# Side-chain swaps in a minibinder for an Apilactobacillus LXG protein

The starting design is an 86-residue minibinder that rests its first helix, its third helix and a long terminal loop against the helices of its target, an LXG domain-containing protein from Apilactobacillus.

Target sequence: MKKNKMAIYAPFLSDLITNTNKVGEEMSHDYDPLEEAVANNDYTSIDLTSTKDTFQKGTDKYKEFLSQLDNVQVPAKELGRHSILKEAYADYVKGCQDMVDSIKADTIEADAFNEAGKLQQDSIERVFKTAQKIMMSM

Starting design: SVKEETLKLFDQLFDIKDGIKNGTADAEEAKRKLKVIKKGIAEVAKRTDNKDAIKFLNFFADNIEKFLDSGKDIKKHKFNFYSLGV

Structure prediction before any mutation:
């Protein structure tokens, strides 16, 4: 018997949202002092190499989640919204990678860091709003 | 309907989040509103088959609560519900 695409897709979206947040929560303790350090241009209390490695690992997990979005079976009625969701998630991954790339050995490129942060914020809002619309349409 | 009640709960959570993002939220008022919303989520959860929507509602409410309980200055810190670390 062929499984209903909806029965696979709905839990996938729920898991995507909670797993995305879980990865972010694991990094938030490193992020909060980093944001302050960029604002003050003072990195003396931060291990930038360790922070960059941690953020790269989180970004790599987000890249895996993006690949899952490309491969999931999508109910026909959700194809349009799914495309919007993938686009938003890809922007989030780009923002995350841009932020990692702004972290150098002994400094952070402040403009690149802040631009990456704005892209992350704007894109993740679209991810969550689009996912909510899909969940409520089903 | 239960679907309409579920949508209203999402709207209420987004309103709190928007007030935090805009810097217009009062933290104690937001906490009080959140208590009422969480009771509403529990009530709707008893009456709906849409378990994934309930999981998202609880997730959303819990993340707002965690931010409000953190003691972070709403005007200085962005709401971390959406995993803004990297």
């Amino acid at each position: 018997m062929k499984k209903n695409k909806m029965a696979i897709y709905a839990p996938f979206l729920s898991d995507l949202i909670t797993n995305t947040n879980k990865v972010g929560e694991e990094m938030s303790h490193d992020y909060d002092p980093l944001e302050e350090a960029v604002a003050n241009n003072d990195y003396t209390s931060i291990d930038l190499t360790s922070t960059k490695d941690t953020f790269q690992k989180g970004t790599d997990k987000y890249k895996e989640f993006l690949s899952q979005l490309d491969n999931v079976q999508v109910p026909a009625k959700e194809l349009g919204r799914h495309s919007i969701l993938k686009e938003a998630y890809a922007d989030y991954v780009k923002g995350c990678q841009d932020m990692v790339d702004s972290i150098k050995a002994d400094t952070i490129e402040a403009d690149a860091f802040n631009e990456a942060g704005k892209l992350q914020q704007d894109s993740i809002e679209r991810v969550f709003k689009t996912a909510q619309k899909i969940m409520m349409s089903m | 309907s239960v679907k309409e009640e579920t949508l209203k709960l999402f709207d209420q959570l987004f309103d709190i989040k928007d007030g935090i993002k805009n810097g217009t939220a009062d933290a104690e008022e937001a906490k009080r509103k959140l208590k009422v919303i969480k009771k509403g989520i529990a009530e709707v959860a008893k009456r709906t088959d849409n378990k994934d929507a309930i999981k998202f509602l609880n997730f959303f409410a819990d993340n707002i609560e965690k931010f409000l309980d953190s003691g972070k200055d709403i005007k200085k810190h962005k709401f971390n519900f959406y995993s803004l670390g990297v």

The binder's helix 1 runs along the target from Glu125 to Met136. Helix 3 faces target Ile17, Phe128 and Met135, and the loop reaches toward target Asp32 and Gln121. All structures and binding changes here are computed predictions, not measurements. Each design is compared with the parent, the best design up to that point.

## 1. Phe56Asp

Binder Phe56, in helix 3, sits against target Ile17, Phe128, Gln132 and Met135. Is Phe56Asp better, worse or the same for binding?

Result: Far worse, the prediction says, and the parent stays. No reliable bound arrangement emerges, probably because burying a charge among mostly nonpolar side chains is costly.

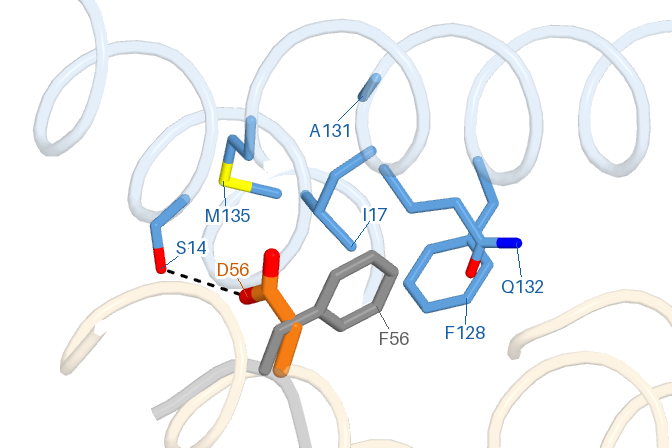
Phe56Asp, with the old side chain in gray, the new one in orange and target residues, including Ile17, Phe128 and Met135, in blue. Throughout, dashed lines are the polar contacts of just the one model drawn; the text follows the consensus of the predictions, so the two can differ.

## 2. Lys55Leu

Binder Lys55, in helix 3, forms a salt bridge with target Asp15. Does Lys55Leu help or harm binding?

Result: Neither, really, by prediction, so lysine stays. Leucine loses the bridge and only grazes target Thr18, suggesting that this charge pair contributes little.

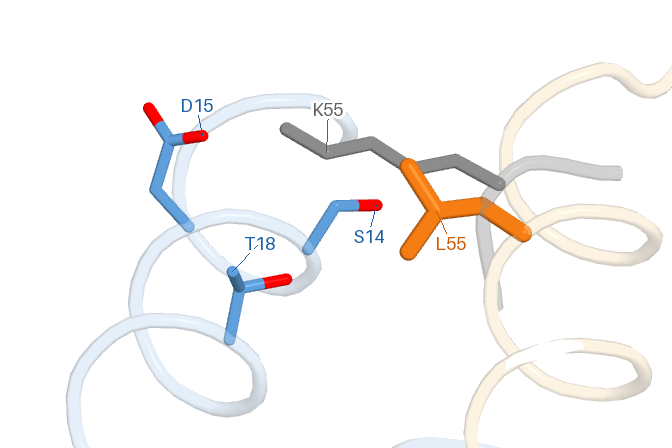
Lys55Leu beside target Ser14, Asp15 and Thr18.

## 3. Lys72His

Binder Lys72, in the loop, pairs with the opposite charge of target Asp32. Is Lys72His worth making?

Result: Not for binding; no change is expected, and the parent stands. The binder shifts, and histidine hardly reaches Asp32. This salt bridge also seems dispensable.

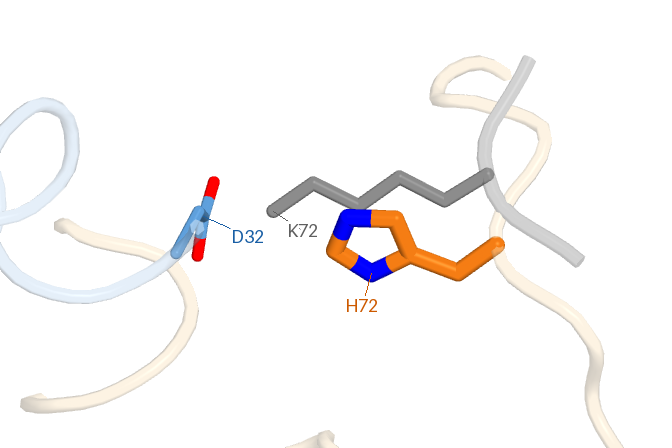
Lys72His near target Asp32.

## 4. Phe56Tyr + Leu84Tyr

Binder Phe56 occupies the patch around target Phe128, while loop residue Leu84 skims target Tyr31, Tyr92 and Gln120. Could Phe56Tyr + Leu84Tyr boost affinity?

Result: No, predicted binding stays level, and neither swap is kept. Tyr56 retains the old ring's contacts and hydrogen-bonds to the backbone of Phe128, while Tyr84 brushes target Ser28. The new bond may only repay the cost of taking a hydroxyl out of water.

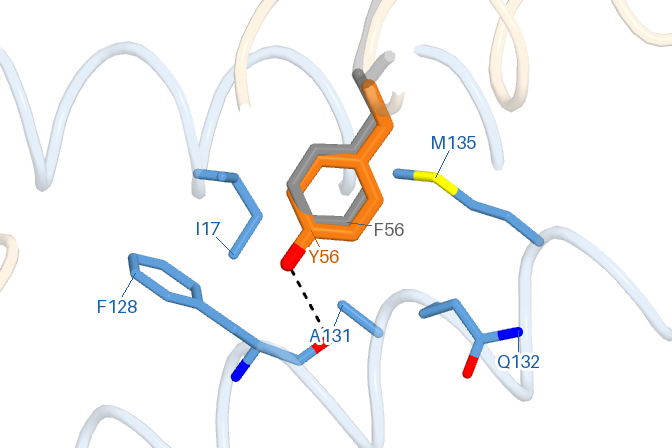
Phe56Tyr among target Ile17, Phe128, Gln132 and Met135.

## 5. Lys78Ser + Ser83Pro

In the binder's loop, Lys78 leans on target Gln121 and Ser83 on target Gly24. How does Lys78Ser + Ser83Pro compare with the parent?

Result: About the same in predicted binding, so both swaps are dropped. Ser78 hydrogen-bonds to Gln121, and Pro83 lightly touches target Asn21. As the binder shifts, its Asn80 meets target Tyr31 and its Phe81 leaves target Phe128, perhaps an even trade.

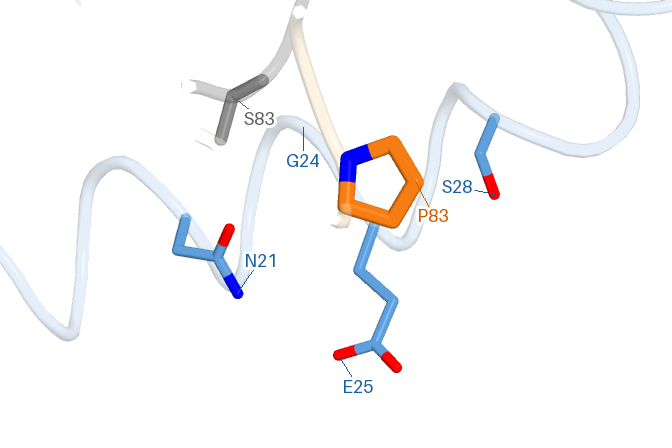
Ser83Pro near target Asn21 and Gly24, with the old binder overlaid on the new pose.

## 6. Phe10Gln

Binder Phe10, in helix 1, lies against target Gln132 and Met136. Does Phe10Gln help or harm?

Result: It harms predicted binding, and phenylalanine stays. Glutamine still reaches Gln132 but loses Met136, whose greasy side chain probably prefers an aromatic ring to a polar amide.

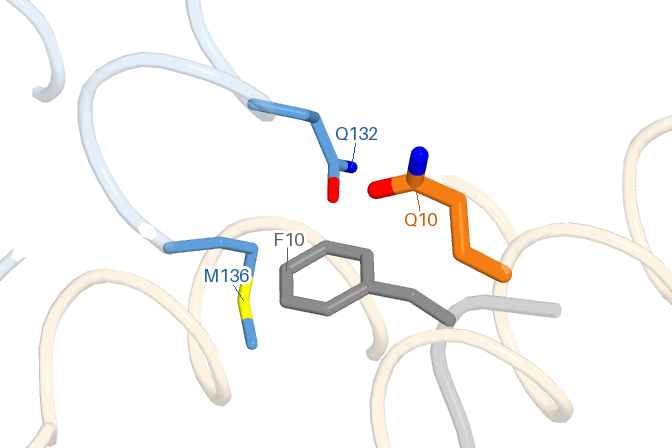
Phe10Gln beside target Gln132 and Met136.

## 7. Phe56Leu

Binder Phe56 still sets its ring among target Ile17, Phe128, Gln132 and Met135. Is Phe56Leu worth making?

Result: Probably, yes. A large gain in binding is predicted, and this design becomes the parent. Leucine keeps Ile17, Phe128 and Met135 and trades Gln132 for target Ser14, while binder Asp52 gains contact with target Pro11. A smaller side chain that is still hydrophobic may let helix 3 settle more snugly.

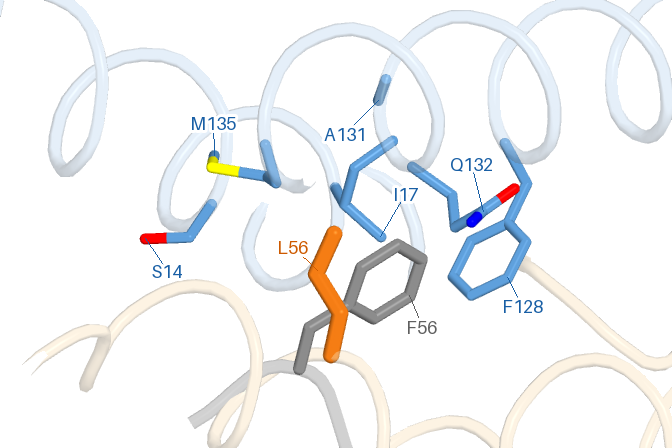
Phe56Leu among target Ser14, Ile17, Phe128 and Met135.

## 8. Leu56Ser

Binder Leu56 now touches target Ser14, Ile17, Phe128 and Met135. Could Leu56Ser strengthen binding?

Result: No, predicted binding falls steeply, and leucine stays. The binder cannot be placed on the target with confidence. Serine is probably too small and polar to fill this hydrophobic site.

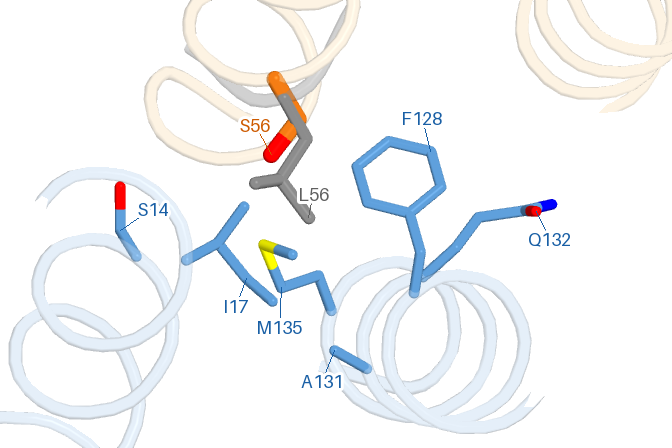
Leu56Ser with target Ser14, Ile17, Phe128 and Met135.

## 9. Phe14Trp

Binder Phe14, in helix 1, rests on target Phe128 and Lys129. Is Phe14Trp better, worse or the same?

Result: Better, by prediction, and it joins Leu56 in the parent. Tryptophan keeps those contacts, extends to target Glu125 and hydrogen-bonds to target Gln132. Binder Lys17 also no longer sits near the like charge of Lys129. The broader ring, with its hydrogen-bond donor, plausibly suits this partly polar surface.

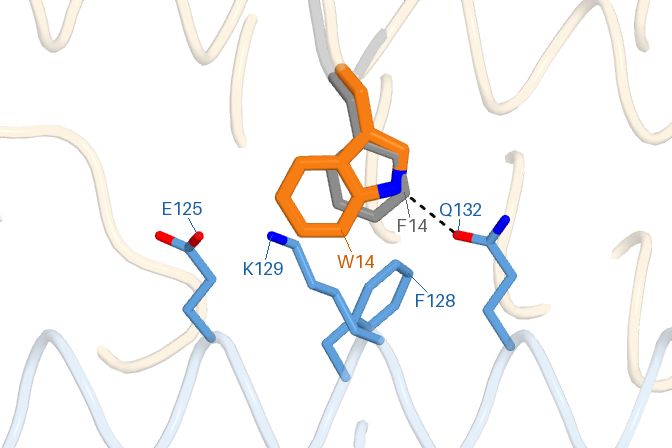
Phe14Trp with target Glu125, Phe128, Lys129 and Gln132.

## 10. Phe79Gly

Binder Phe79, in the loop, has no consistent partner on the target. Does Phe79Gly help or harm?

Result: Neither, in predicted binding, and the parent is unchanged. Glycine makes only a glancing contact with target Gln121. The ring apparently has little interface to lose.

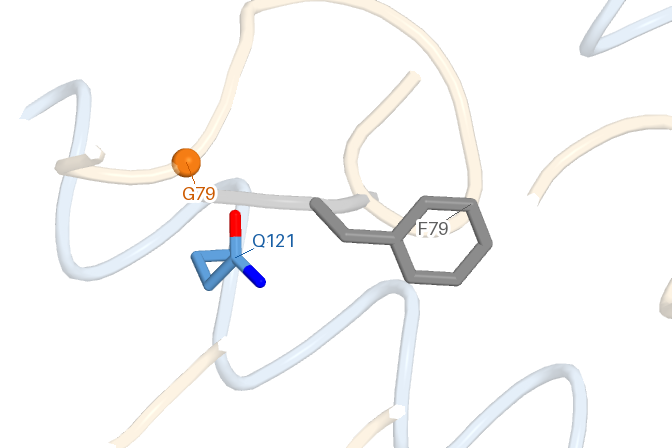
Phe79Gly near target Gln121, with the old binder overlaid on the new pose.

## 11. Lys3Arg

Binder Lys3, in helix 1, lies against target Met136 and hydrogen-bonds to its backbone. Is Lys3Arg worthwhile?

Result: Not for binding, which is expected to hold steady, so lysine stays. Arginine keeps the hydrogen bond without the packing. Either long, positive side chain seems adequate as the donor.

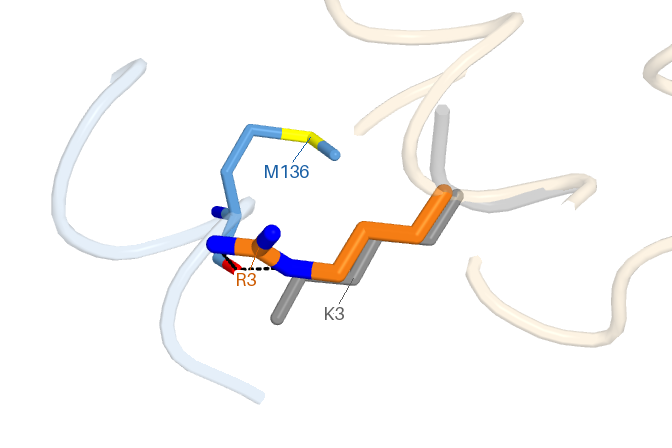
Lys3Arg beside target Met136.

## 12. Phe59Leu + Phe81Pro

Binder Phe59, in helix 3, touches target Ile17, Thr18, Asn21 and Phe128. Binder Phe81, in the loop, touches target Ile124, Glu125 and Phe128. Could Phe59Leu + Phe81Pro boost affinity?

Result: Yes, a boost is predicted, and both swaps enter the parent. The binder shifts, with Leu59 keeping Ile17 and Asn21. Pro81 lodges against target Tyr31, Gly117 and Gln120, and its backbone hydrogen-bonds to target Tyr92. Binder Lys78 and Phe79 gain contact with target Glu35 and Gln121 respectively, although binder Asp18 nears the like charge of Glu125.

Proline restricts the backbone and may favor this loop placement, while leucine may make room for it. Neither swap is tested alone, so the credit belongs to the pair.

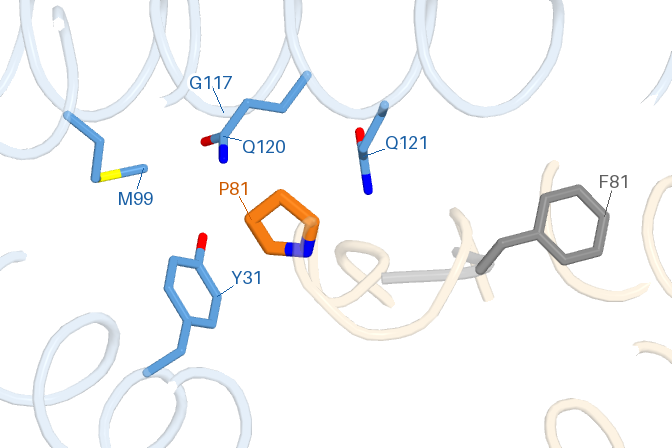
Phe81Pro with target Tyr31, Gly117 and Gln120, the old binder overlaid on the new pose.

## 13. Asn80Tyr

In the repositioned loop, binder Asn80 hydrogen-bonds to target Ser28 and Asp32 and rests against target Tyr31. How does Asn80Tyr compare with the parent?

Result: About the same, by prediction, so asparagine stays. Tyrosine gives up those contacts and just brushes target Gln121. New backbone hydrogen bonds from binder Lys78 and Phe79 to target Glu35 may compensate.

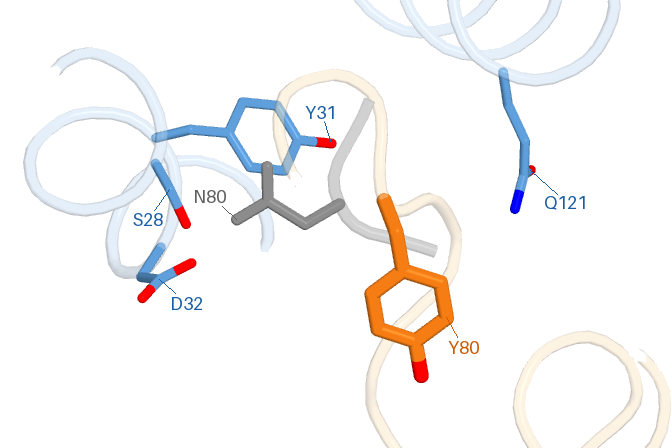
Asn80Tyr with target Ser28, Tyr31, Asp32 and Gln121.

## 14. Trp14Tyr + Leu56Trp

Binder Trp14 covers target Glu125, Phe128 and Lys129 and hydrogen-bonds to target Gln132. Binder Leu56 nestles among target Ile17, Phe128, Ala131 and Met135. Does Trp14Tyr + Leu56Trp help or harm?

Result: It harms predicted binding, and neither swap is kept. Tyr14 retains the hydrogen bond but loses Glu125. Trp56 touches more of the target, adding Leu13, Ser14 and Gln132, yet binder Phe10, Asn50 and Asp52 lose their respective holds on target Met136, Met135 and Ala10. The bulky ring may push its neighbors out of place, though either swap could be responsible for the decline.

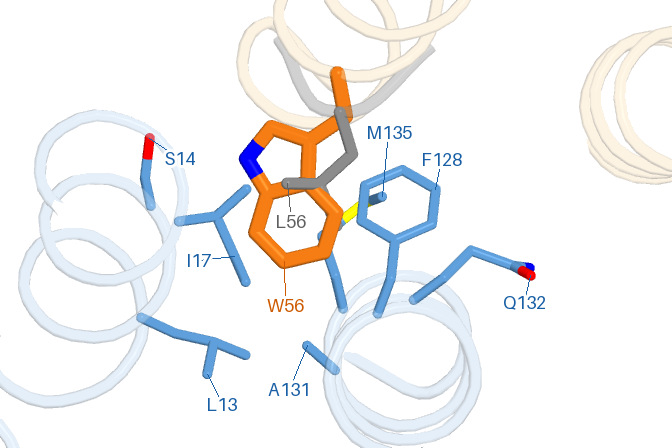
Leu56Trp among target Leu13, Ile17, Phe128 and Met135.

## 15. Phe79Arg

In the current parent, binder Phe79 rests on target Gln121. Is Phe79Arg worth making?

Result: Not for binding; no change is expected, and the parent stands. Arg79 hydrogen-bonds to Gln121 through its backbone. As with glycine earlier, the side chain here appears to matter little.

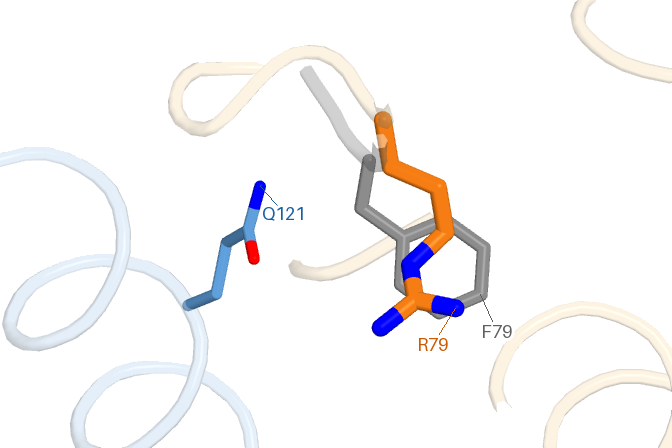
Phe79Arg beside target Gln121.

## 16. Leu59Arg + Leu84Phe

Binder Leu59 meets target Ile17 and Asn21, and binder Leu84 now tucks against target Asn21, Ile124 and Phe128. Could Leu59Arg + Leu84Phe strengthen binding?

Result: No, weaker binding is predicted, and both leucines stay. Arg59 keeps only Asn21, Phe84 scarcely reaches Ile124, and binder Leu56 loses Ile17 as well. Lost hydrophobic packing is the likely cause, but the effects of the swaps cannot be separated.

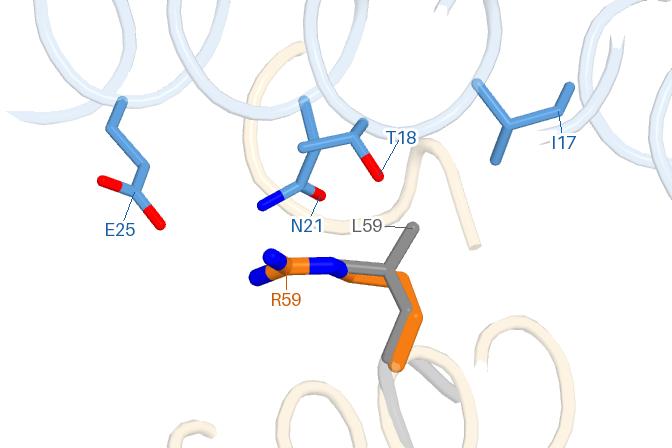
Leu59Arg with target Ile17, Thr18, Asn21 and Glu25.

## 17. Lys55His + Leu56Thr

Binder Lys55 touches target Ser14 and pairs with target Asp15, while binder Leu56 contacts target Ile17, Phe128, Ala131 and Met135. Is Lys55His + Leu56Thr better, worse or the same?

Result: Worse, by prediction, and the parent stays. His55 replaces the salt bridge with a hydrogen bond to target Thr18, and Thr56 loses Ile17 and Ala131. Since design 2 tolerates losing that bridge, the smaller, more polar threonine is the likelier cause, though it is not tested alone.

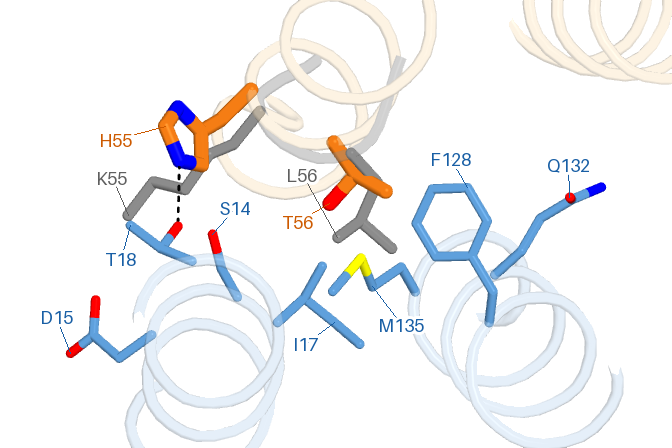
Lys55His + Leu56Thr with target Asp15, Ile17, Thr18, Phe128 and Met135.

## What does this target want from a binder?

The best overall is design 12, which carries Phe14Trp + Phe56Leu + Phe59Leu + Phe81Pro and is predicted to bind far better than the start.

Final sequence: SVKEETLKLFDQLWDIKDGIKNGTADAEEAKRKLKVIKKGIAEVAKRTDNKDAIKLLNLFADNIEKFLDSGKDIKKHKFNPYSLGV

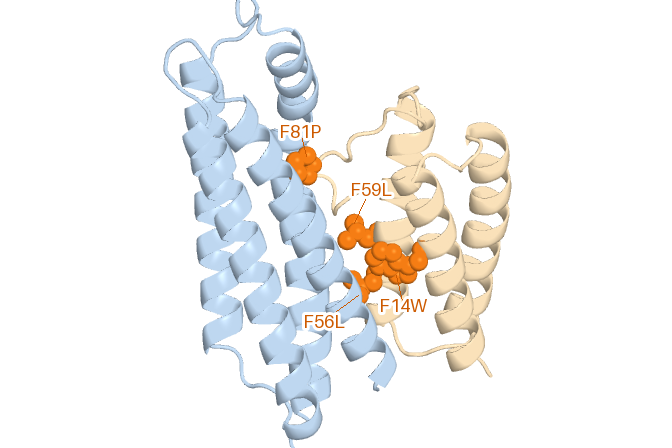
The whole final complex, with the target in pale blue, the binder in pale orange and the side chains that differ from the start as orange spheres.

The predictions favor a well-fitted hydrophobic center over target Ile17, Phe128 and Met135. Binder position 56 gives the clearest lesson: medium-sized leucine does far better than phenylalanine, while aspartate and serine bring large losses. Threonine and tryptophan also look unfavorable there, though each is seen only alongside another swap.

On helix 1, the predictions favor aromatic rings, with binder Phe10 against target Met136 and binder Trp14 lying over target Phe128 while hydrogen-bonding to target Gln132. Binder Leu59 and Pro81 are favored as a pair. With them, binder Pro81 and Tyr82 lie against target Tyr31 and Gln120, and binder Leu84 joins the hydrophobic center.

The salt bridges at binder positions 55 and 72 appear expendable, and the swaps tried at 3, 79 and 80 leave predicted binding level. What the predictions discourage is putting charged or small polar side chains in the center, making position 10 polar, or adding bulk that gains contacts for one residue at its neighbors' expense.